This site on glutaredoxin from a Spirochaetales bacterium posed a problem of mixed chemistry. Aromatic and aliphatic side chains lay among polar loops and basic helical residues, so a binder had to cover nonpolar surface while leaving the polar groups with either a partner or access to water. Every structure and binding effect described here was inferred by computation, and none was measured.

Target sequence: MFEQVEFTAVPGTKTEHDIAILALSTCGFCKRGMEFLQAQHFAYRFIYLDLIPPELKQKVKEEFKAKFQSSLSYPALVLDRQKMTIGFIKRQWEELLGISTEEIPEVLPSDGTEVD

Starting nanobody: QVQLQESGGGLVQAGGSLRLSCAASGTISSNDNMGWYRQAPGKERELVAGILPGNNTIYADSVKSRFTISRDNAKNTVYLQMNSLKPEDTAVYYCAAIILNDDDPQYWGQGTQVTVSS

Folding the sequences together gives this model.
């Protein structure tokens, strides 16, 4: 999946999952999602689809829709090539990544999302 | 195509309030991501507040509890209520949208200047 494009790898101590982030370079929600992964110490890989040739971007969008039967939007987190979520909604990312909400201190200042 | 137009910027004293509006023309739905970004001179543009499907909101730490993003779908408009303004909030504020569409999904307004005097 997405084998025709080159991702940028970001190291982390939590390496049990393949975490792929489909992003835009000017998207603040994408930056916030990747900051969340970094704060949780996940290894992940990302690509800025606005910075690759349009034909490759189109192939990624087609593969995403074919696999998940959903249109791509940003950010998209693809877990282990089998699951995905669209948009940075902290609670949905926590559920997908298997993070216990009791484990996360309420002092994470950057988002304090009311939906939790 | 989507066009975004900001209004409500201006000069205000520290501690004051402003309400920014972003009127959208074209196809915007409650399922699209909308947000406010700001860019101070010499700095990168940063997401200040976002509103996502299901009324999920996100804020930069520097504005949390002082700024509130809201959405009026009937008027196709997104608001940023800015309270307790500080000189460091001085920036050009941009409305932005990410549309669930496979064309060019990210749209920007022209920006509105907010200047907070000490």
């Amino acid at each position: 999946m997405f084998e025709q494009v080159e991702f940028t790898a970001v190291p982390g101590t939590k390496t049990e999952h393949d975490i792929a982030i489909l992003a835009l370079s000017t998207c603040g929600f994408c930056k916030r999602g990747m900051e969340f992964l970094q704060a949780q110490h996940f290894a992940y890989r990302f690509i800025y689809l606005d910075l690759i040739p349009p034909e490759l971007k189109q192939k990624v969008k087609e593969e995403f829709k074919a696999k998940f039967q959903s249109s791509l939007s940003y950010p998209a987190l693809v877990l282990d090539r089998q699951k995905m979520t669209i948009g940075f909604i902290k609670r949905q990312w926590e559920e997908l990544l298997g993070i216990s909400t009791e484990e996360i201190p309420e002092v994470l200042p950057s988002d304090g999302t009311e939906v939790d | 195509q989507v066009q975004l137009q900001e209004s409500g910027g201006g000069l205000v004293q520290a501690g004051g309030s402003l309400r920014l509006s972003c009127a959208a023309s074209g196809t915007i739905s409650s399922n699209d991501n909308m947000g406010w970004y700001r860019q101070a001179p010499g700095k990168e543009r940063e997401l200040v507040a976002g509103i996502l499907p299901g009324n999920n909101t996100i804020y930069a730490d520097s504005v949390k509890s002082r700024f509130t993003i809201s959405r009026d779908n009937a008027k196709n408009t997104v608001y940023l209520q800015m309270n307790s303004l500080k000189p460091e909030d001085t920036a050009v504020y941009y409305c932005a949208a990410i549309i669930l569409n496979d064309d060019d999904p990210q749209y920007w307004g022209q920006g509105t200047q907010v200047t907070v005097s000490s």

Numbering runs sequentially along each chain and follows no antibody scheme. Target residues are labelled as such, and all others belong to the nanobody.

In the starting model, Asn33 of CDR1, framework Leu47, and Leu52 and Ile58 of CDR2 surrounded target Phe29. Framework Tyr37 hydrogen-bonded to the backbone of target Gly28, while CDR3 lay across target Thr26, Cys27, Ser73 and Tyr74. This nanobody was the first working design, and each mutant was made from and compared with the working design of the time.

## Mutant 1

N33D/I51Y/I58V/Y59I was predicted to be deleterious. Asn33 had hydrogen-bonded to the backbone of target Tyr74, and Ile58 had rested against target Phe29, Arg32 and Phe88. The mutant could not be placed reliably, so any cost of adding charge or shortening a side chain beside these rings remained conjecture.

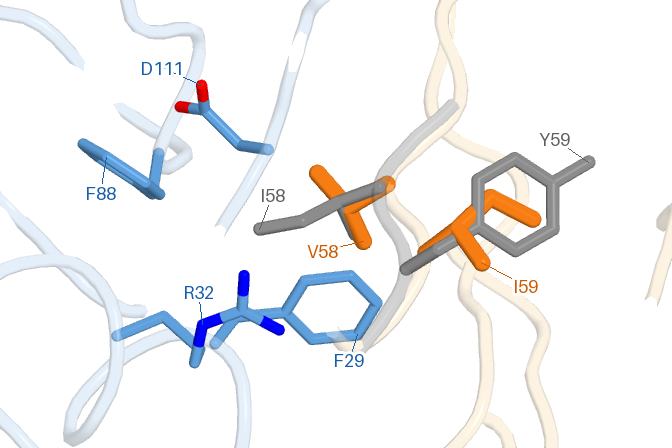
I58V and Y59I on the earlier pose, with old side chains gray, new ones orange, and target Phe29, Arg32, Phe88 and Asp111 blue. Only one of the repeated predictions is pictured each time, with dashes for its possible hydrogen bonds; the text follows the consensus of the predictions, so the two can differ.

## Mutant 2

With G50R/L52F/L100F, the modelled interface deteriorated. All three substitutions added bulk, two near target Phe29 and the third where Leu100 of CDR3 had met target Ser71 and Ser73. Crowding was plausible, but there was no dependable pose to confirm it.

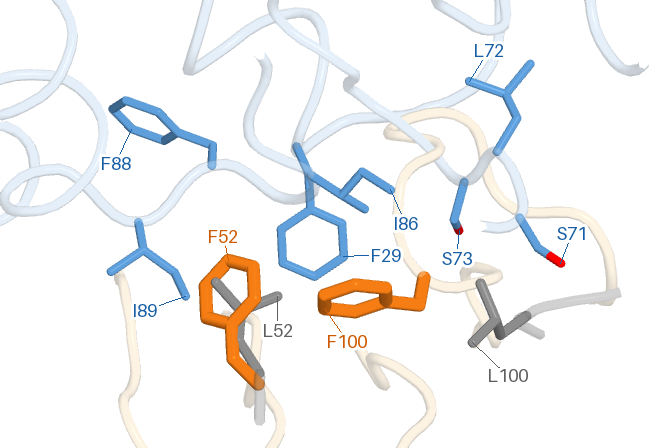
L52F and L100F on the earlier pose, near target Phe29, Ser71 and Ser73.

## Mutant 3

I51M/N56Y/Y59D/N101A was expected to hurt binding. In CDR2, Asn56 had touched target Ile89 and the Tyr59 backbone had hydrogen-bonded to target Arg32, while the other two positions were peripheral. The mutant's placement was uncertain, and the old contacts did not reveal the cause.

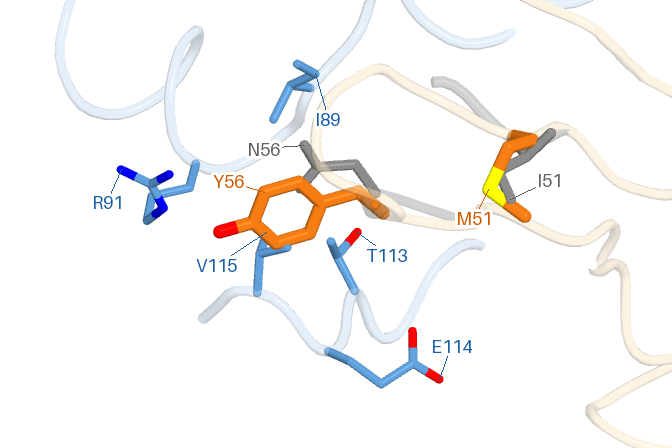
N56Y and I51M on the earlier pose, with target Ile89 and Arg91.

## Mutant 4

N33Q/L52I/P105K greatly improved the modelled interface and became the working design. The longer Gln33 kept the bond to the target Tyr74 backbone, packed against that residue and added a hydrogen bond to target Ser73. Ile52 reached beyond target Phe29 to target Gly87 and Ile89. Lys105 of CDR3 made no lasting contact, whereas the proline had touched target Tyr74.

The pose also shifted. Asp103 gained a salt bridge to target Lys57, Asp104 met target Leu24, and Leu100 met target Tyr74, although a few contacts lapsed, including the Asp102 backbone bond to target Lys61. Removing the proline may have let CDR3 settle differently, but no substitution could be credited separately.

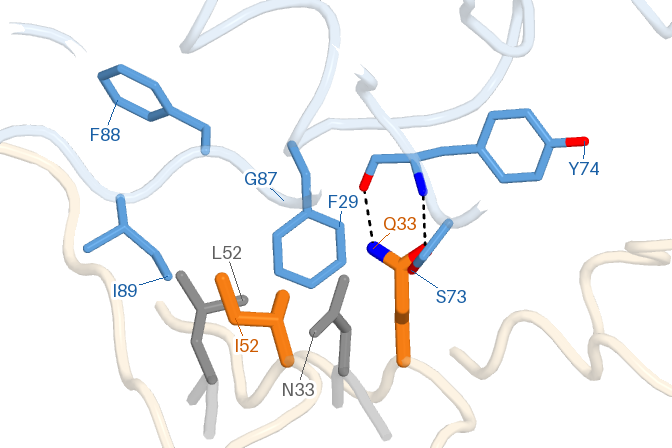
L52I and N33Q beside target Phe29, Ser73, Tyr74, Gly87 and Ile89.

## Mutant 5

The prediction for I52T/L100I/N101S/Q106E was strongly deleterious. The smaller, more polar Thr52 retained target Phe29 but lost target Gly87 and Ile89, and Gln33 no longer packed against target Tyr74. Ile100 stayed in contact and Glu106 kept the hydrogen bond to target Thr26, so thinner nonpolar coverage was the most visible explanation.

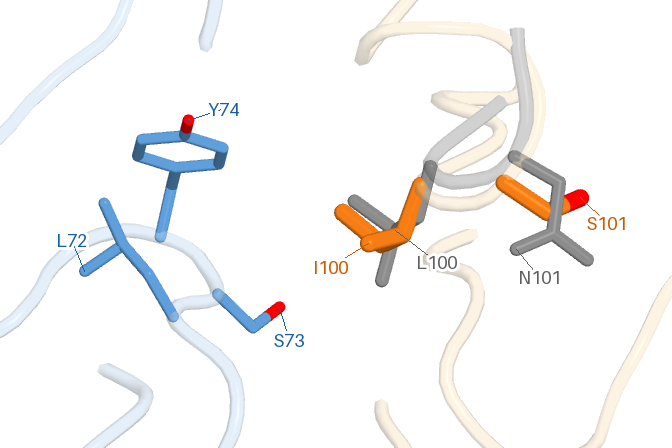
L100I and N101S near target Leu72, Ser73 and Tyr74.

## Mutant 6

I58D/I98L/Q106L made the modelled interface deteriorate. Asp58 formed a salt bridge with target Arg32, but Leu106 could not reproduce glutamine's hydrogen bond to target Thr26. Leu98 in CDR3 traded target Leu24 and Cys27 for target Tyr74, against which Gln33 and Leu100 stopped packing. These losses apparently outweighed the new charge pair.

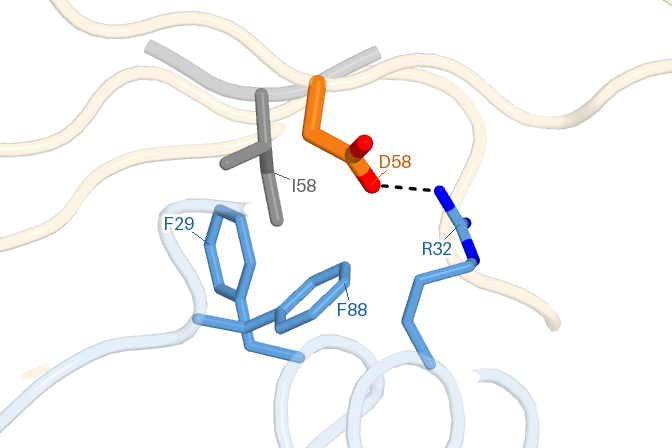
I58D among target Phe29, Arg32 and Phe88.

## Mutant 7

D103A/D104S was expected to hurt badly. Asp103 had paired with target Lys57, while Asp104 had paired with target Lys57 and Lys61 and hydrogen-bonded to target Tyr74. No credible pose remained. Because nothing else changed, this implicated the acidic pair, probably as the complement to the two helical lysines, without separating the aspartates' shares.

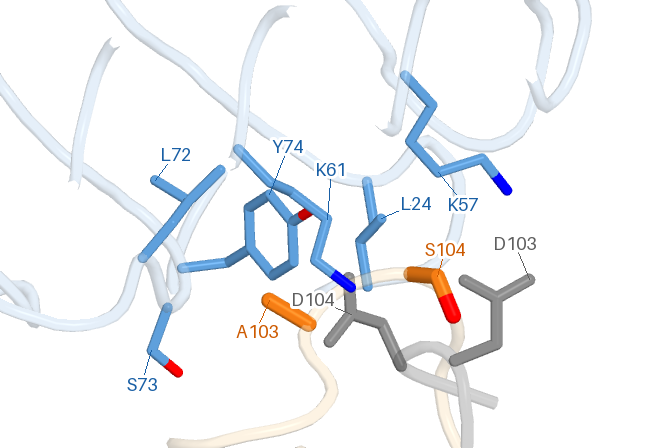
D104S and D103A with target Leu24, Lys57, Lys61 and Tyr74.

## Mutant 8

Under Q33E/M34T/D103N/D104T, the modelled interface deteriorated sharply, and the binding mode became uncertain. Asparagine and threonine can form hydrogen bonds but lack the charge that had matched the target lysines. Glu33 also removed a side-chain donor beside the target Tyr74 backbone, so either region could have been responsible.

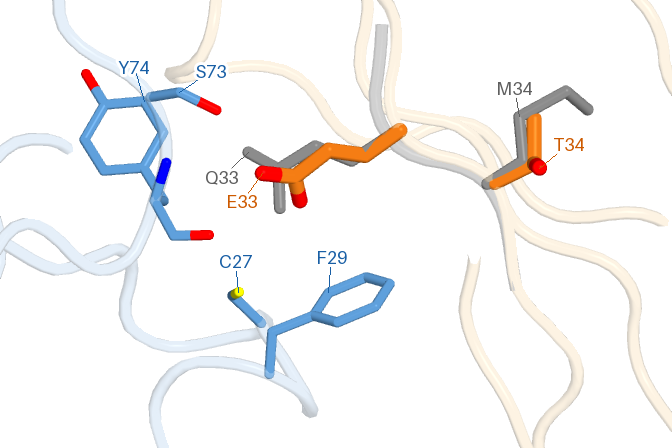
Q33E and M34T on the earlier pose, near target Cys27, Phe29, Ser73 and Tyr74.

## Mutant 9

P53Y/I98F/D103Y was predicted to be highly deleterious. Tyr103 removed a charge partner for target Lys57, and Phe98 put a ring where isoleucine had fitted against target Leu24 and Cys27. Pro53 had only grazed target Ser73. Without a reliable pose, lost charge and crowding could not be told apart.

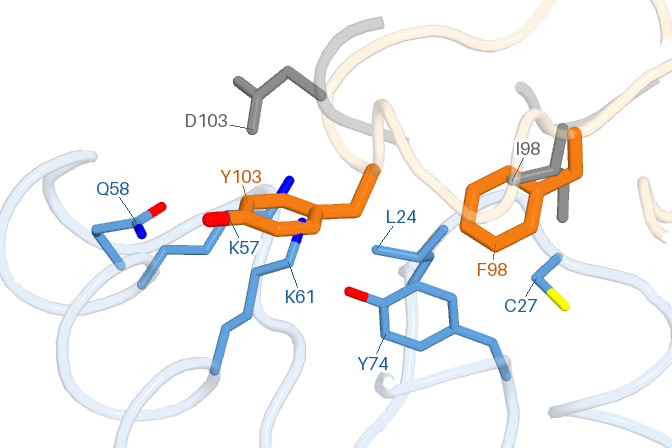
D103Y and I98F on the earlier pose, with target Leu24, Cys27, Lys57 and Tyr74.

## Mutant 10

I51M/I52M/P53Q/N56R was predicted to be beneficial, and all four CDR2 substitutions entered the working design. Arg56 kept the contact with target Ile89 and added hydrogen bonds to target Gln92 and the target Ile86 backbone, as suited a long side chain with several donors. Met52 preserved isoleucine's contacts, while Met51 and Gln53 stayed marginal. Arginine supplied the visible gain, although it was not tested alone.

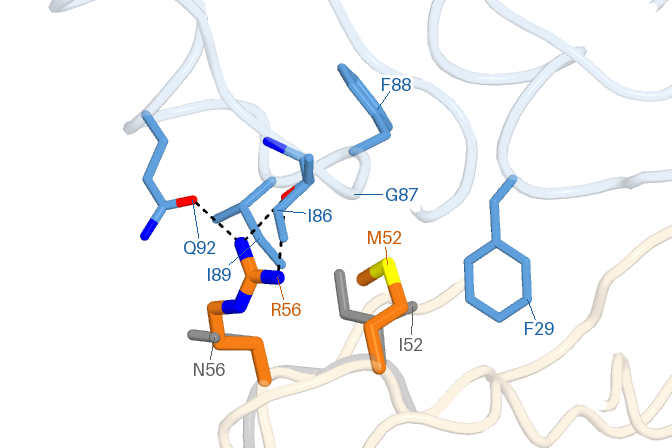
I52M and N56R beside target Phe29, Ile86, Ile89 and Gln92.

## Mutant 11

M52W/R56V/I58V/D103Y brought a large deterioration in the modelled interface. Trp52 left target Phe29, Gly87 and Ile89 for target Ser73 and Ile86, perhaps because it was too large for methionine's place. Val56 lost all of arginine's contacts, and Tyr103 kept the backbone bond to target Lys57 but not the salt bridge. A few gains elsewhere did not compensate.

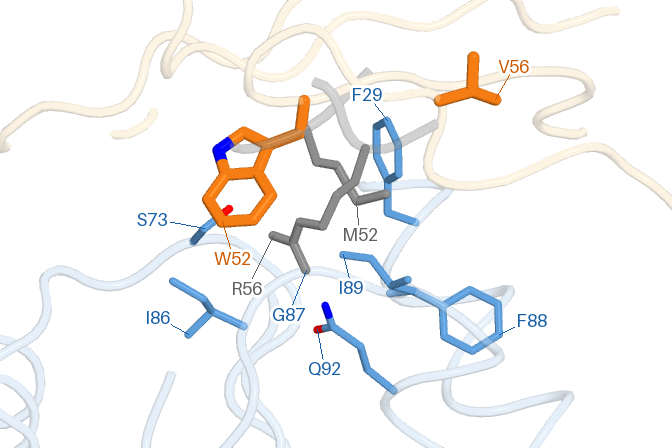
M52W and R56V with target Phe29, Ser73, Ile86, Ile89 and Gln92.

## Mutant 12

M52I/T57D was expected to hurt. Ile52 touched the same target residues as methionine, while Asp57 gave up a faint contact with target Ile89. Nearby, Arg56 lost its bond to the target Ile86 backbone and Ile58 lost target Phe88, suggesting an indirect disturbance of CDR2.

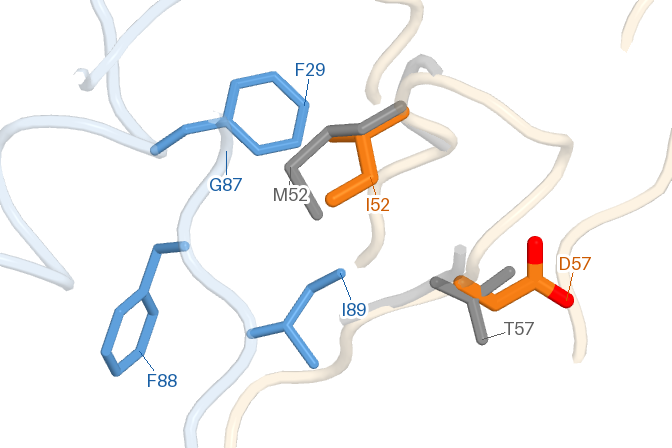
M52I and T57D near target Phe29, Gly87, Phe88 and Ile89.

## Mutant 13

For R56E/I58V/L100M/D104V, the predicted effect was severely deleterious. Glu56 could not donate arginine's hydrogen bonds, and Val104 could not pair with target Lys57 or Lys61. Polar contacts in two loops were probably weakened together, although no trustworthy pose showed the result.

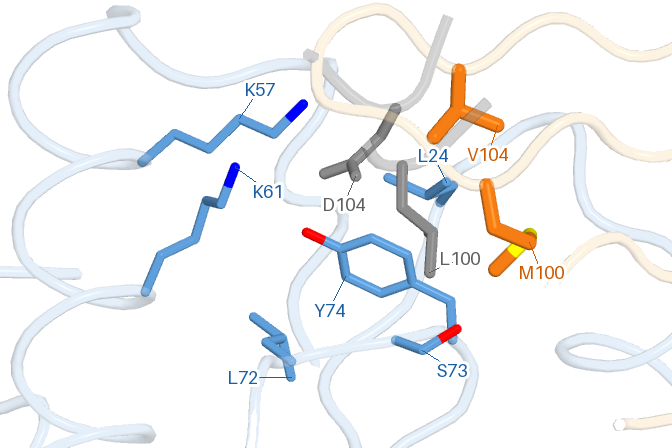
D104V and L100M with target Lys57, Lys61, Ser73 and Tyr74.

## Mutant 14

With M52E/Q53N/T57D/I58V, the modelled interface deteriorated greatly. Glu52 brought a carboxylate against target Phe29 and lost target Ile89, while Val58 lost target Arg32 and Phe88. Gln33 and Arg56 each shed a contact too. Stripping water from a charge at the nonpolar site of residue 52 was a likely contributor.

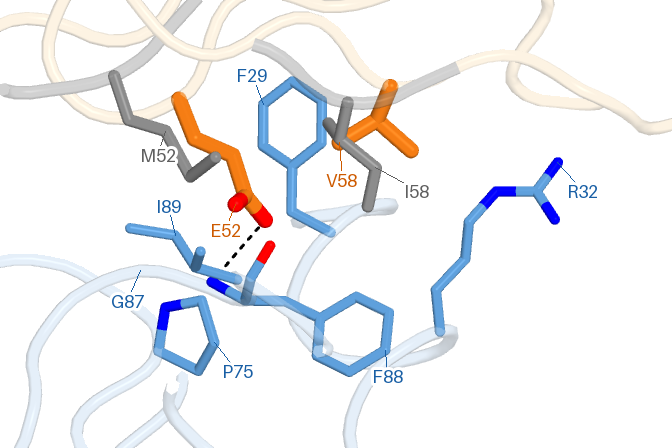
M52E and I58V among target Phe29, Arg32, Phe88 and Ile89.

## Mutant 15

M34I/Q106E was expected to hurt substantially. Gln106 had packed against and hydrogen-bonded to target Thr26, whereas Glu106 only skimmed it, and Ile34 lost a marginal contact with target Phe29. The Arg56 bond to target Ile86 and the Asp103 salt bridge also disappeared. Glutamate had kept its hydrogen bond in mutant 5, so this loss seemed to depend on context.

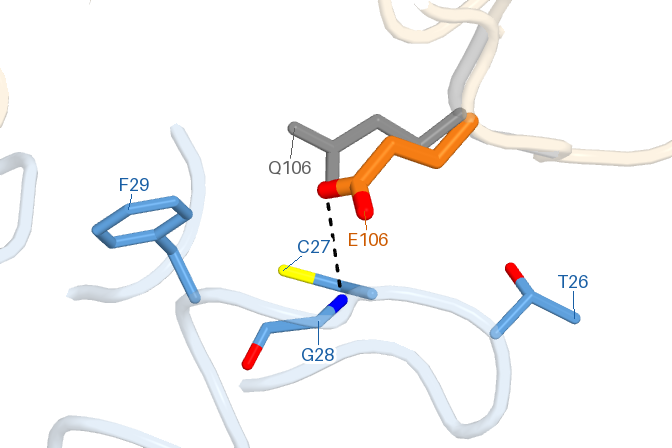
Q106E near target Thr26, Cys27, Gly28 and Phe29, with the old binder laid onto the new pose.

## Mutant 16

G50I/M52Q/Q106F was strongly deleterious in the prediction and yielded no convincing pose. Ile50 added bulk near target Phe29, Gln52 made a nonpolar contact residue polar, and Phe106 lacked a side-chain group to hydrogen-bond with target Thr26. Any of these could have contributed.

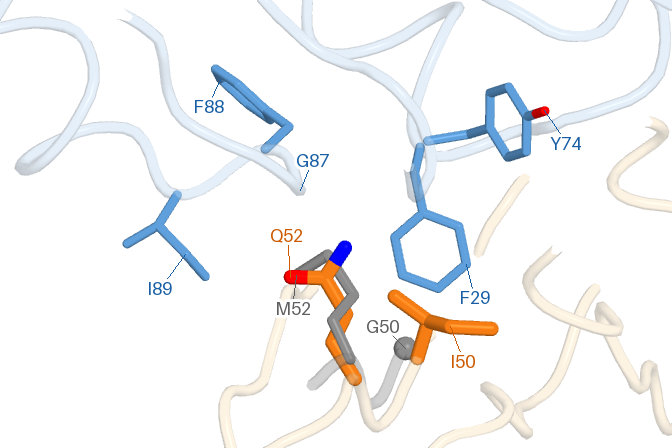
M52Q and G50I on the earlier pose, with target Phe29, Tyr74, Gly87 and Ile89.

## Mutant 17

After M34G/I58V/I98A, the modelled interface deteriorated severely. All three side chains shrank, including that of Ile98, which had covered target Leu24 and Cys27. Met34 had hardly met the target, so glycine there may instead have loosened the nanobody's fold. The complex was too uncertain to assign a cause.

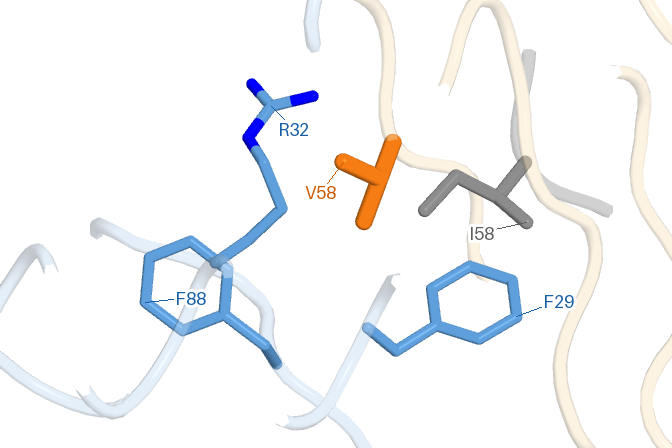
I58V beside target Phe29, Arg32 and Phe88.

## Mutant 18

Q33N/R56Y was predicted to be deleterious. The shorter Asn33 still bonded to the target Tyr74 backbone but no longer packed against that residue. Tyr56 kept target Ile89 without either of arginine's hydrogen bonds, and Met52 and Ile58 each lost a contact. Reach and hydrogen bonding may both have mattered.

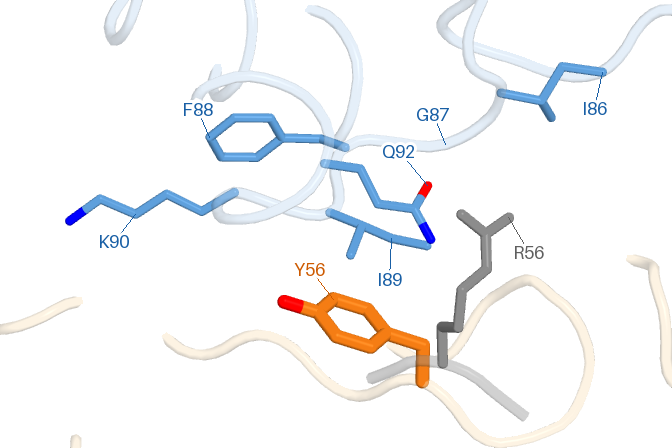
R56Y near target Ile86, Ile89 and Gln92.

## Mutant 19

Q53G/I58D was expected to help, and both substitutions were kept. Asp58 gave up target Phe29 but stayed against target Phe88 and formed a salt bridge with target Arg32, which Leu47 now touched as well. Gly53 removed a side chain that had scarcely reached the target. The same bridge had appeared in mutant 6, suggesting that the accompanying substitutions caused that loss, although a contribution from glycine here could not be excluded.

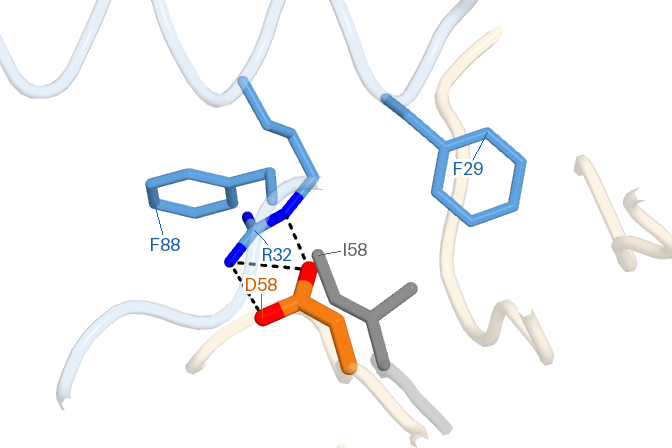
I58D with target Phe29, Arg32 and Phe88.

## What the predictions favored

Mutant 19 was the best design overall, with a confidently modelled interface predicted to be far better than the starting one. It carried N33Q/I51M/L52M/P53G/N56R/I58D/P105K.

Final sequence: QVQLQESGGGLVQAGGSLRLSCAASGTISSNDQMGWYRQAPGKERELVAGMMGGNRTDYADSVKSRFTISRDNAKNTVYLQMNSLKPEDTAVYYCAAIILNDDDKQYWGQGTQVTVSS

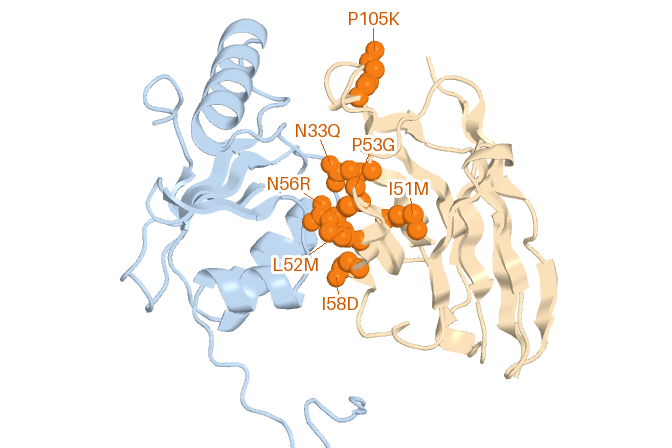
The final complex, with the target pale blue, the binder pale orange and side chains that differed from the start as orange spheres.

The predictions favored an uncharged centre over target Phe29 and Tyr74. Gln33 combined packing with a bond to the target backbone, flanked by Leu47 and Leu100. Position 52 suited a medium-sized nonpolar side chain, methionine or isoleucine, that extended to target Ile89, while Ile98 covered target Leu24 and Cys27.

Around that centre they favored matched polar partners: Asp103 and Asp104 for target Lys57 and Lys61, Asp58 for target Arg32, Arg56 for target Ile86 and Gln92, and Gln106 for target Thr26. Framework Tyr37 and Glu44 engaged target Gly28 and Lys31, respectively, but like Leu47 were never varied.

The predictions disfavored mutants that neutralized the CDR3 aspartates, put polar or aromatic residues at 52, enlarged Gly50, or replaced Arg56, Ile98 or Gln106. Because substitutions always came in groups, these preferences were inferences, with the most direct support for keeping the acidic pair at 103 and 104.